The target is a 4Fe-4S ferredoxin-type domain-containing protein from Aerococcaceae.

Target sequence: MTQLHVIPEKCIACGKCFLNFPEVFDCNDEGIAFVKKESSPQQQAASERAIHDCPTKAIKWLPSKN

Starting antibody Fv, with heavy (HC) and light (LC) chains each numbered sequentially: VH: QVQLQESGPGLVKPSETLSLTCTVSGGSINTLFRLWGWIRQPPGKGLEWIGSIYHRGYTLYNPSLKSRVTISVDTSKNQFSLKMNSMTAADTAVYYCAREGNKYDKESKRYVFGILDYWGQGTLVTVSS VL: QSALTQPPSVSGAPGQRVAISCTGSSANIGGGYDVHWYQQLPRTAPKLLIYGNDVRPSGVPDRFSGSQSGTSASLVITGLQPEDEADYFCQSEDDGNDYVVFGTGTKVTVL

The predicted pose of the binder on its target:
């Protein structure tokens, strides 16, 4: 199975994913995005739009732990 | 209001390094979700993006210029800088610094990104022997 | 670096309508990236004119309007005024590594 992940080293804190898809993403005090722990399956369209729009391709589906 | 001002030498010899600084006033370079960019315009020609920086030092560069460009930030001075190596006559241009921001659009109910909403006045850099 | 294609010049008499095209591809405008427009008066820095395809910032006259369709965008000036004589640039983003892509620029001449 896969989980949505932001690779923090690639994030430039542009705000695209967090500001437009706050139901999926949050950010830390420096503006670096991360995926909310409680994201739901019906948010998949927002996730795919965020993946597309990310200027550094920092948002990916990665294999989940366990 | 946020204001940007370029500073640096107006004349550079061929093969030498250009060094420019942009001073930000009326606002903080540490503002979240803002990028700080360099754009150039050869006389009588169009605009070319050089690169952009986030205040923590993350950068994006124009791929055609990336090998000879370094952008840096000094948050304590509210400044960001451009270095461009190996200057040639083709690099003669007006150099602008600019802020890249976002704006909320009530009609579409979304944030719009990539907006160069504040520009410096520009500084002419001539490459001549 | 890629560029968005604009006509080099357009002209019109005062009061007339002029249109400026900005032609891209599926990798930029056609990929859902917004288009912004800048006005550059002679010997000045560019100034934001339209953002998000069609949104006018405060202070921009309503005779300026923008639109986007397919892989192209358009800036329209109605009721052309002498002070509109300037260079106009579109700007977008590209799927490649060109985070900022400018159009080739259009000189508007008021006859």
């Amino acid at each position: 199975m896969t989980q949505l992940h932001v690779i923090p080293e690639k994030c430039i804190a542009c705000g695209k994913c967090f500001l437009n898809f706050p139901e999926v993403f949050d950010c830390n005090d420096e503006g670096i995005a991360f995926v909310k722990k409680e994201s739901s399956p019906q948010q998949q369209a927002a996730s795919e739009r965020a993946i597309h729009d990310c200027p550094t391709k920092a948002i990916k589906w990665l294999p989940s732990k366990n | 209001q946020v204001q940007l001002q370029e500073s640096g030498p107006g004349l550079v010899k061929p093969s030498e390094t250009l060094s420019l600084t942009c001073t930000v006033s009326g606002g903080s370079i540490n503002t979240l979700f803002r990028l700080w960019g360099w754009i150039r315009q050869p006389p009588g020609k169009g605009l070319e993006w050089i690169g952009s920086i986030y205040h923590r030092g993350y950068t994006l560069y124009n791929p055609s210029l990336k090998s000879r460009v370094t952008i840096s930030v000094d948050t304590s001075k509210n400044q960001f800088s451009l270095k461009m190596n190996s200057m040639t006559a083709a690099d003669t241009a007006v150099y602008y610094c600019a802020r890249e921001g976002n704006k909320y659009d009530k009609e579409s109910k979304r944030y719009v990104f990539g907006i160069l909403d504040y520009w410096g006045q520009g500084t002419l850099v001539t490459v001549s022997s | 670096q890629s560029a968005l294609t604009q006509p080099p010049s357009v002209s019109g008499a005062p009061g007339q309508r002029v249109a400026i095209s900005c032609t891209g591809s599926s990798a930029n405008i056609g990929g859902g990236y917004d288009v912004h427009w800048y006005q550059q008066l002679p010997r000045t820095a560019p100034k934001l004119l339209i953002y998000g395809n069609d949104v006018r910032p405060s202070g921009v006259p309503d005779r300026f309007s923008g639109s986007q369709s397919g892989t192209s965008a358009s800036l329209v000036i109605t009721g052309l005024q002498p002070e509109d004589e300037a260079d106009y640039f579109c700007q977008s983003e590209d799927d490649g590594n060109d985070y900022v892509v400018f159009g080739t620029g259009t000189k508007v001449t008021v006859l």

All structures and binding effects here are computed, and would need experiments to confirm them.

## Step 1: LC Y33F

LC Tyr33 rests against target His52. What happens when it loses its hydroxyl?

Predicted binding is stronger, and this becomes the working design. Phenylalanine keeps the His52 contact, so the ring appears sufficient. Elsewhere, HC Tyr54 meets target Ile12 and LC Asp95 gains a backbone hydrogen bond to target Lys57, suggesting a small resettling of the interface.

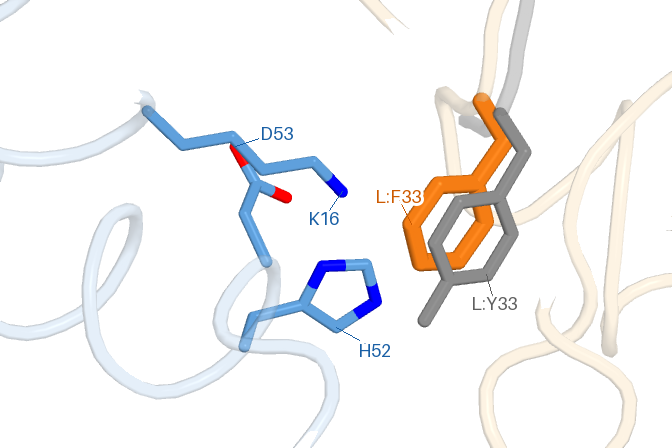
LC Y33F, with the old side chain gray, the new one orange, and target Lys16, His52 and Asp53 blue. In every panel, a dashed line is a polar contact in that particular model; some don't hold up in repeat predictions, and the text doesn't count them.

## Step 2: HC F33I + Y58G + Y111W + LC F33V

HC Phe33 covers target Cys14, Gly15, Phe18, Leu19, Cys27 and Gly31. HC Tyr58 touches target Ile12 and Thr56, HC Tyr111 meets Leu19 and Asn20, and LC Phe33 meets His52. How does replacing these rings play out?

The variant is a far poorer predicted binder and is dropped. HC Ile33 reaches only Phe18 and Leu19, HC Gly58 grazes Ile12, HC Trp111 loses the backbone hydrogen bond to Asn20, and LC Val33 leaves His52. Lost aromatic packing is a likely cause, though no single substitution can be blamed.

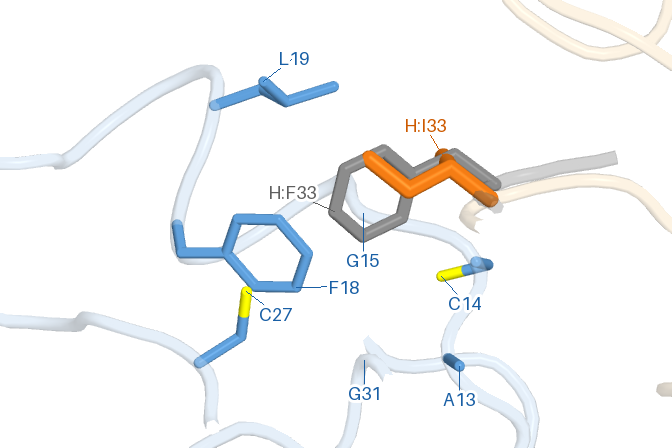
HC F33I with target Cys14, Gly15, Phe18, Leu19, Cys27 and Gly31.

## Step 3: LC Y99W

LC Tyr99, in CDR-L3, lies against target Pro55. Does a larger ring matter?

Predicted binding is about the same, so tyrosine stays. Tryptophan touches target Lys16 as well as Pro55, but the added contact brings no evident benefit.

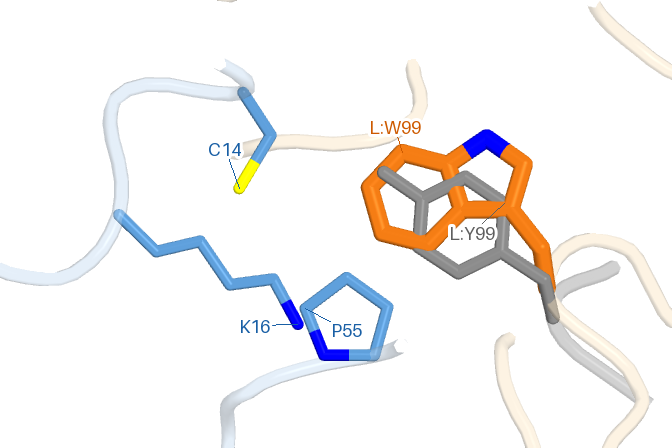
LC Y99W with target Cys14, Lys16 and Pro55.

## Step 4: HC H55Y + T59S

Neither HC His55 nor HC Thr59, both in CDR-H2, has a lasting target contact. What does changing them do?

The prediction hardly moves, and neither substitution is kept. HC Tyr55 only brushes target Glu30 and HC Ser59 stays clear, which probably leaves them little influence.

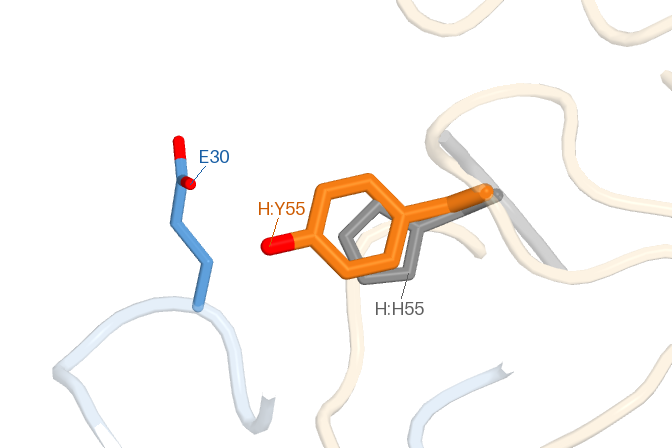
HC H55Y with target Glu30.

## Step 5: HC Y58R + LC N97G

HC Tyr58 sits against target Ile12 and Thr56, while LC Asn97 has no regular partner on the target. How do arginine and glycine compare?

They give a better predicted binder, and both enter the working design. HC Arg58 packs against target Ile12 and Ile32 and hydrogen-bonds to the backbone of Pro8 and Cys11. Arginine suits such a loop, with a hydrocarbon stem for packing and a tip that donates to carbonyls. This plausibly explains the gain, although LC Gly97, which makes no contact, could help indirectly.

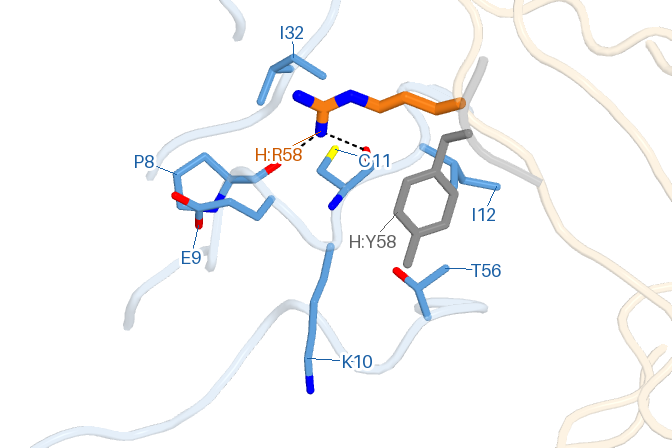
HC Y58R with target Pro8, Cys11, Ile12, Ile32 and Thr56.

## Step 6: HC R110L

HC Arg110, in CDR-H3, only skims target Asn20. What comes of leucine here?

Predicted binding is essentially unchanged, and arginine remains. Leucine settles against Asn20, but a nonpolar side chain probably gains little from a polar amide.

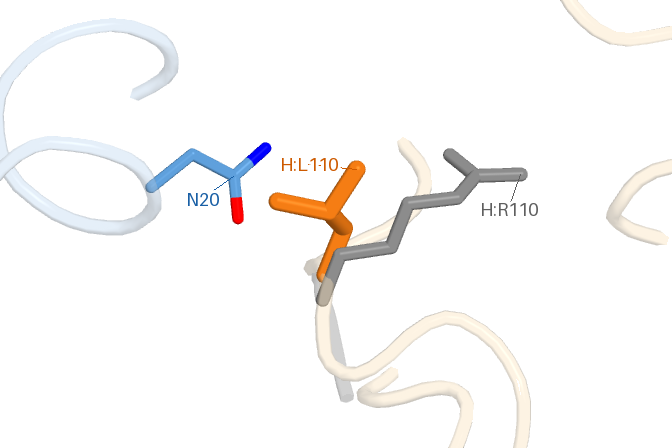
HC R110L with target Asn20.

## Step 7: HC F113Y

HC Phe113 lies across target Gly15, Lys16 and Leu19. What is the effect of adding a hydroxyl?

Predicted binding is weaker, so phenylalanine is retained. Tyrosine hydrogen-bonds to the Gly15 backbone and still touches Gly15 and Lys16, but loses Leu19. The new bond may not repay the lost hydrophobic contact and the cost of stripping water from the hydroxyl.

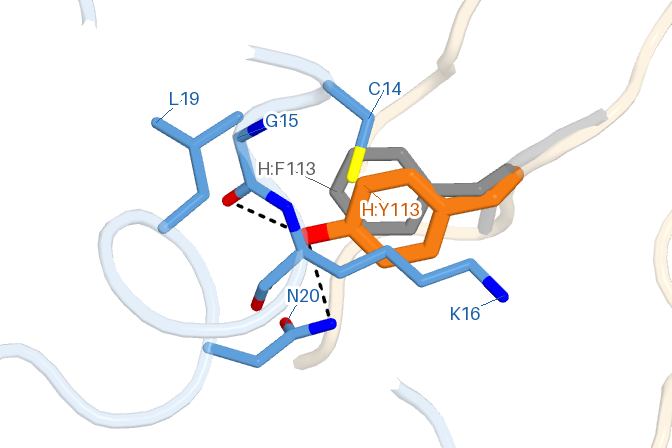
HC F113Y with target Gly15, Lys16 and Leu19.

## Step 8: HC K106S + E107S

HC Lys106 and Glu107 lie in CDR-H3 without engaging the target. Does removing their charges register?

The variant is a comparable predicted binder and is not adopted. The serines also stay off the target, which likely accounts for the result.

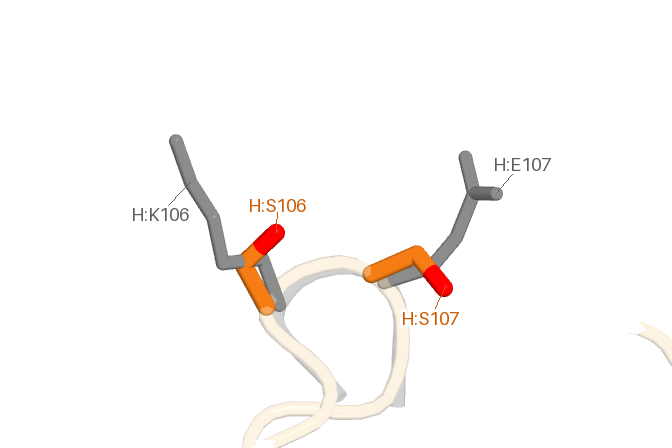
HC K106S + E107S, with no target residue near enough to draw.

## Step 9: HC T31A + R34Q

HC Thr31 and Arg34 lie near HC Phe33 in CDR-H1 but hold no consistent target contact. What follows from replacing them?

Little changes in predicted binding, and the working design stands. Neither new side chain engages the target, so belonging to a binding loop seems not to make a position important.

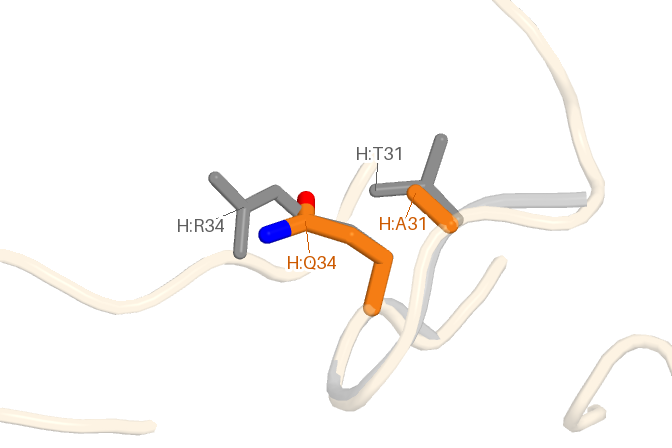
HC T31A + R34Q, with no target residue close enough to show.

## Step 10: HC E100D + K106S + S108R + LC Y99W

HC Glu100, Lys106 and Ser108 have no persistent target contacts, and LC Tyr99 touches target Pro55. How does this combination fare?

Predicted binding is stronger, and all four substitutions join the working design. LC Trp99 spans target Lys16 and Pro55, while the new HC residues remain out of contact. LC Y99W alone was neutral earlier, as was HC K106S + E107S, so the contacts do not explain the gain. An effect on CDR-H3 shape or charge is possible.

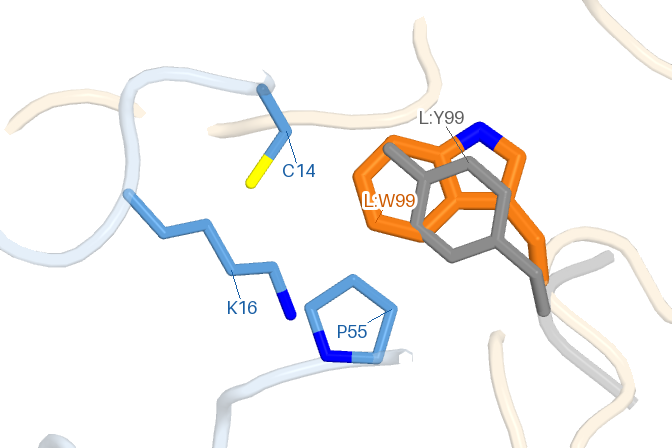
LC Y99W beside target Cys14, Lys16 and Pro55.

## Step 11: HC R58V + LC E93Y

HC Arg58 bonds to the target backbone at Pro8 and Cys11 and touches Ile12. LC Glu93 forms a salt bridge with target Lys16. What if both become uncharged?

Predicted binding is much weaker, and the pair is discarded. HC Val58 still touches Ile12 and LC Tyr93 leans on Lys16, but the hydrogen bonds and that salt bridge are gone. Either loss could be responsible, and a new bridge from LC Asp95 to target Lys57 apparently cannot compensate.

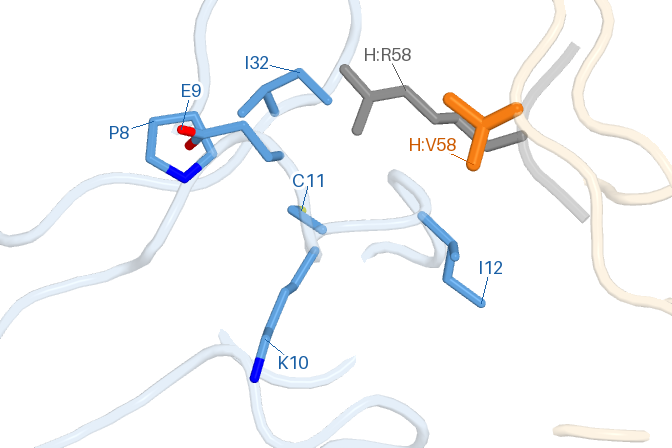
HC R58V with target Pro8, Cys11 and Ile12.

## Step 12: HC L32K + R58N + F113L + LC D95E

HC Leu32 grazes target Asp29, Glu30 and Gly31, and LC Asp95 grazes Lys57. HC Arg58 holds target Pro8, Cys11 and Ile12, while HC Phe113 covers Gly15, Lys16 and Leu19. Where do these substitutions lead?

They yield a much poorer predicted binder, and none is kept. HC Asn58 retains Cys11 and Ile12 but misses Pro8, and HC Leu113 trades Gly15 and Leu19 for target Cys14. HC Lys32 meets Gly31, and LC Glu95 hydrogen-bonds to target His52. Shorter reach at HC 58 and 113 may outweigh these additions, though the effects cannot be separated.

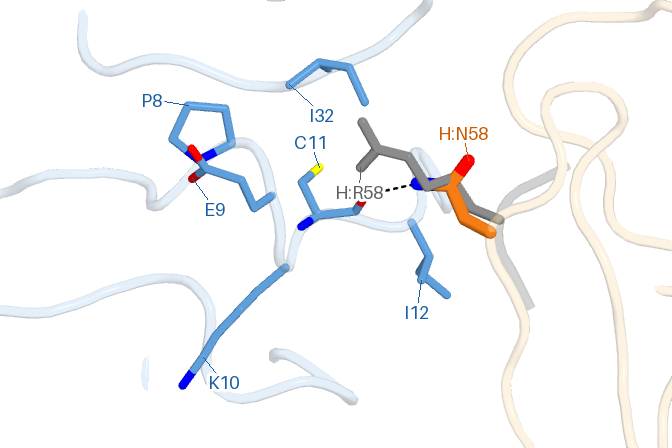
HC R58N with target Pro8, Cys11 and Ile12.

## Step 13: HC R56L + Y111L

HC Arg56 makes a salt bridge with target Glu30. HC Tyr111 touches target Leu19 and has a backbone hydrogen bond to Asn20. How does leucine serve at both sites?

Predicted binding weakens, leaving the working design as it was. HC Leu56 touches Glu30 without pairing with its charge, HC Leu111 preserves tyrosine's contacts, and HC Leu35 loses target Ile12. The missing salt bridge is a likely cost, but losing the ring may also count.

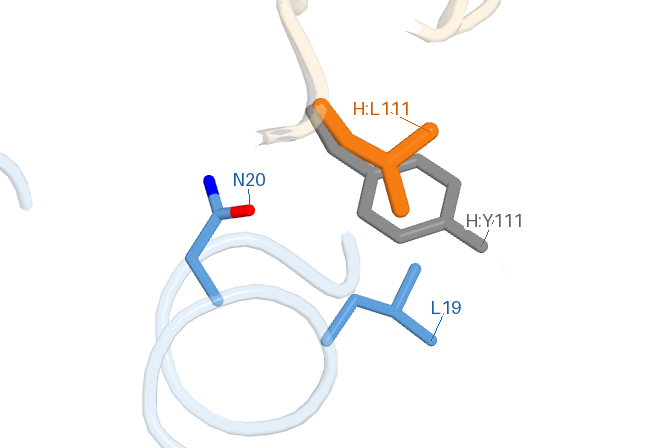
HC Y111L with target Leu19 and Asn20.

## Step 14: HC L35R + LC G32L

HC Leu35 presses on target Ile12, and LC Gly32 just reaches target Arg49. What do larger side chains bring?

This is a far poorer predicted binder and is set aside. LC Leu32 gains packing and a backbone hydrogen bond with Arg49. However, HC Arg35 and Leu60 both lose Ile12, and HC Tyr54 loses its bond to the target Glu30 backbone. A charge may disrupt the hydrophobic cluster around Ile12, though replacing glycine could also strain CDR-L1.

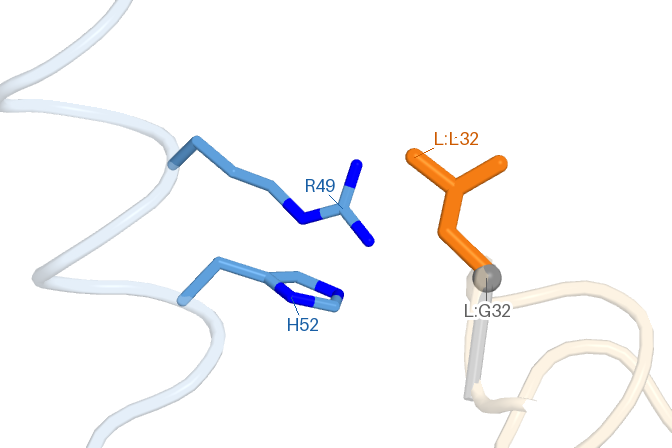
LC G32L with target Arg49 and His52.

## Step 15: HC N102M + Y111Q

HC Asn102 lightly touches target Leu19, while HC Tyr111 packs there and bonds to target Asn20. What do methionine and glutamine change?

Predicted binding is far weaker, so neither is carried forward. Both new residues touch Leu19, and the backbone hydrogen bond to Asn20 survives, leaving the drop unexplained by contacts. Glutamine may cover leucine less well than a ring does, but methionine could also be responsible.

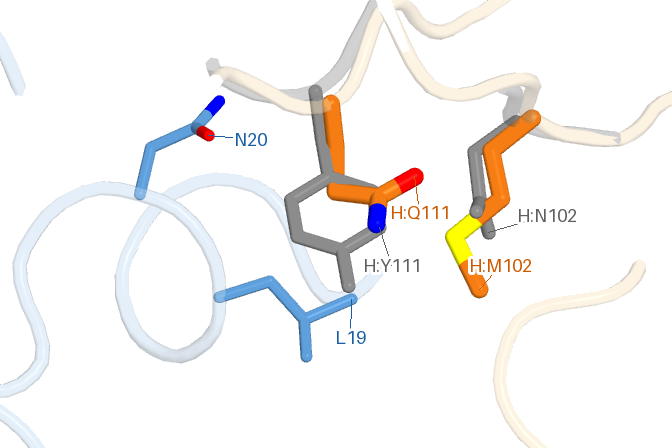
HC N102M + Y111Q with target Leu19 and Asn20.

## Step 16: LC W99D

LC Trp99 rests on target Lys16 and Pro55. How does an acid do beside that lysine?

The result is a poorer predicted binder, and tryptophan stays. Aspartate forms no salt bridge or other lasting contact. It is probably too short and polar to replace the packing that either tyrosine or tryptophan provides.

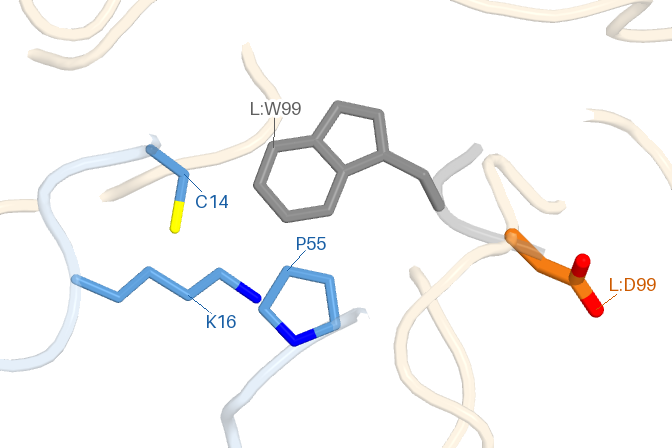
LC W99D with target Cys14, Lys16 and Pro55.

## What this target wants

The best design is the working design from step 10, a far better predicted binder than the start. It carries HC Y58R + E100D + K106S + S108R and LC Y33F + N97G + Y99W.

Final sequence: VH: QVQLQESGPGLVKPSETLSLTCTVSGGSINTLFRLWGWIRQPPGKGLEWIGSIYHRGRTLYNPSLKSRVTISVDTSKNQFSLKMNSMTAADTAVYYCARDGNKYDSERKRYVFGILDYWGQGTLVTVSS VL: QSALTQPPSVSGAPGQRVAISCTGSSANIGGGFDVHWYQQLPRTAPKLLIYGNDVRPSGVPDRFSGSQSGTSASLVITGLQPEDEADYFCQSEDDGGDWVVFGTGTKVTVL

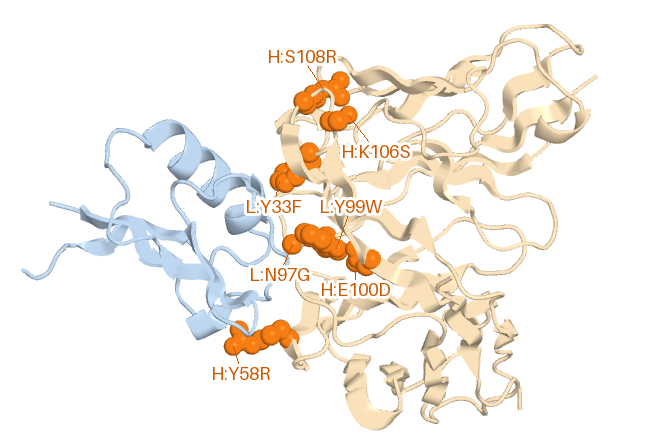
The final complex, with the target pale blue, the binder pale orange and the changed side chains as orange spheres.

The predictions favor aromatic cover of the target surface around Gly15 and Leu19, supplied by HC Phe33, Tyr111 and Phe113. They also favor rings at LC 33 against target His52, where phenylalanine beats tyrosine, and at LC 99 against target Pro55. Nonpolar HC Leu35 and Leu60 suit target Ile12.

Around this packing, the favored design has well-matched polar partners: HC Arg58 for the target backbone at Pro8 and Cys11, HC Tyr54 and Arg56 for target Glu30, and LC Glu93 for target Lys16. Single substitutions support the preferences at HC 113, LC 33 and LC 99; the rest are inferred from contacts and combined changes.

The predictions argue against shrinking the rings, adding a hydroxyl at HC 113, placing a charge at HC 35 or LC 99, and exchanging salt bridges for simple packing. Changes at the fringe mostly make little difference, and an extra contact alone does not ensure stronger predicted binding.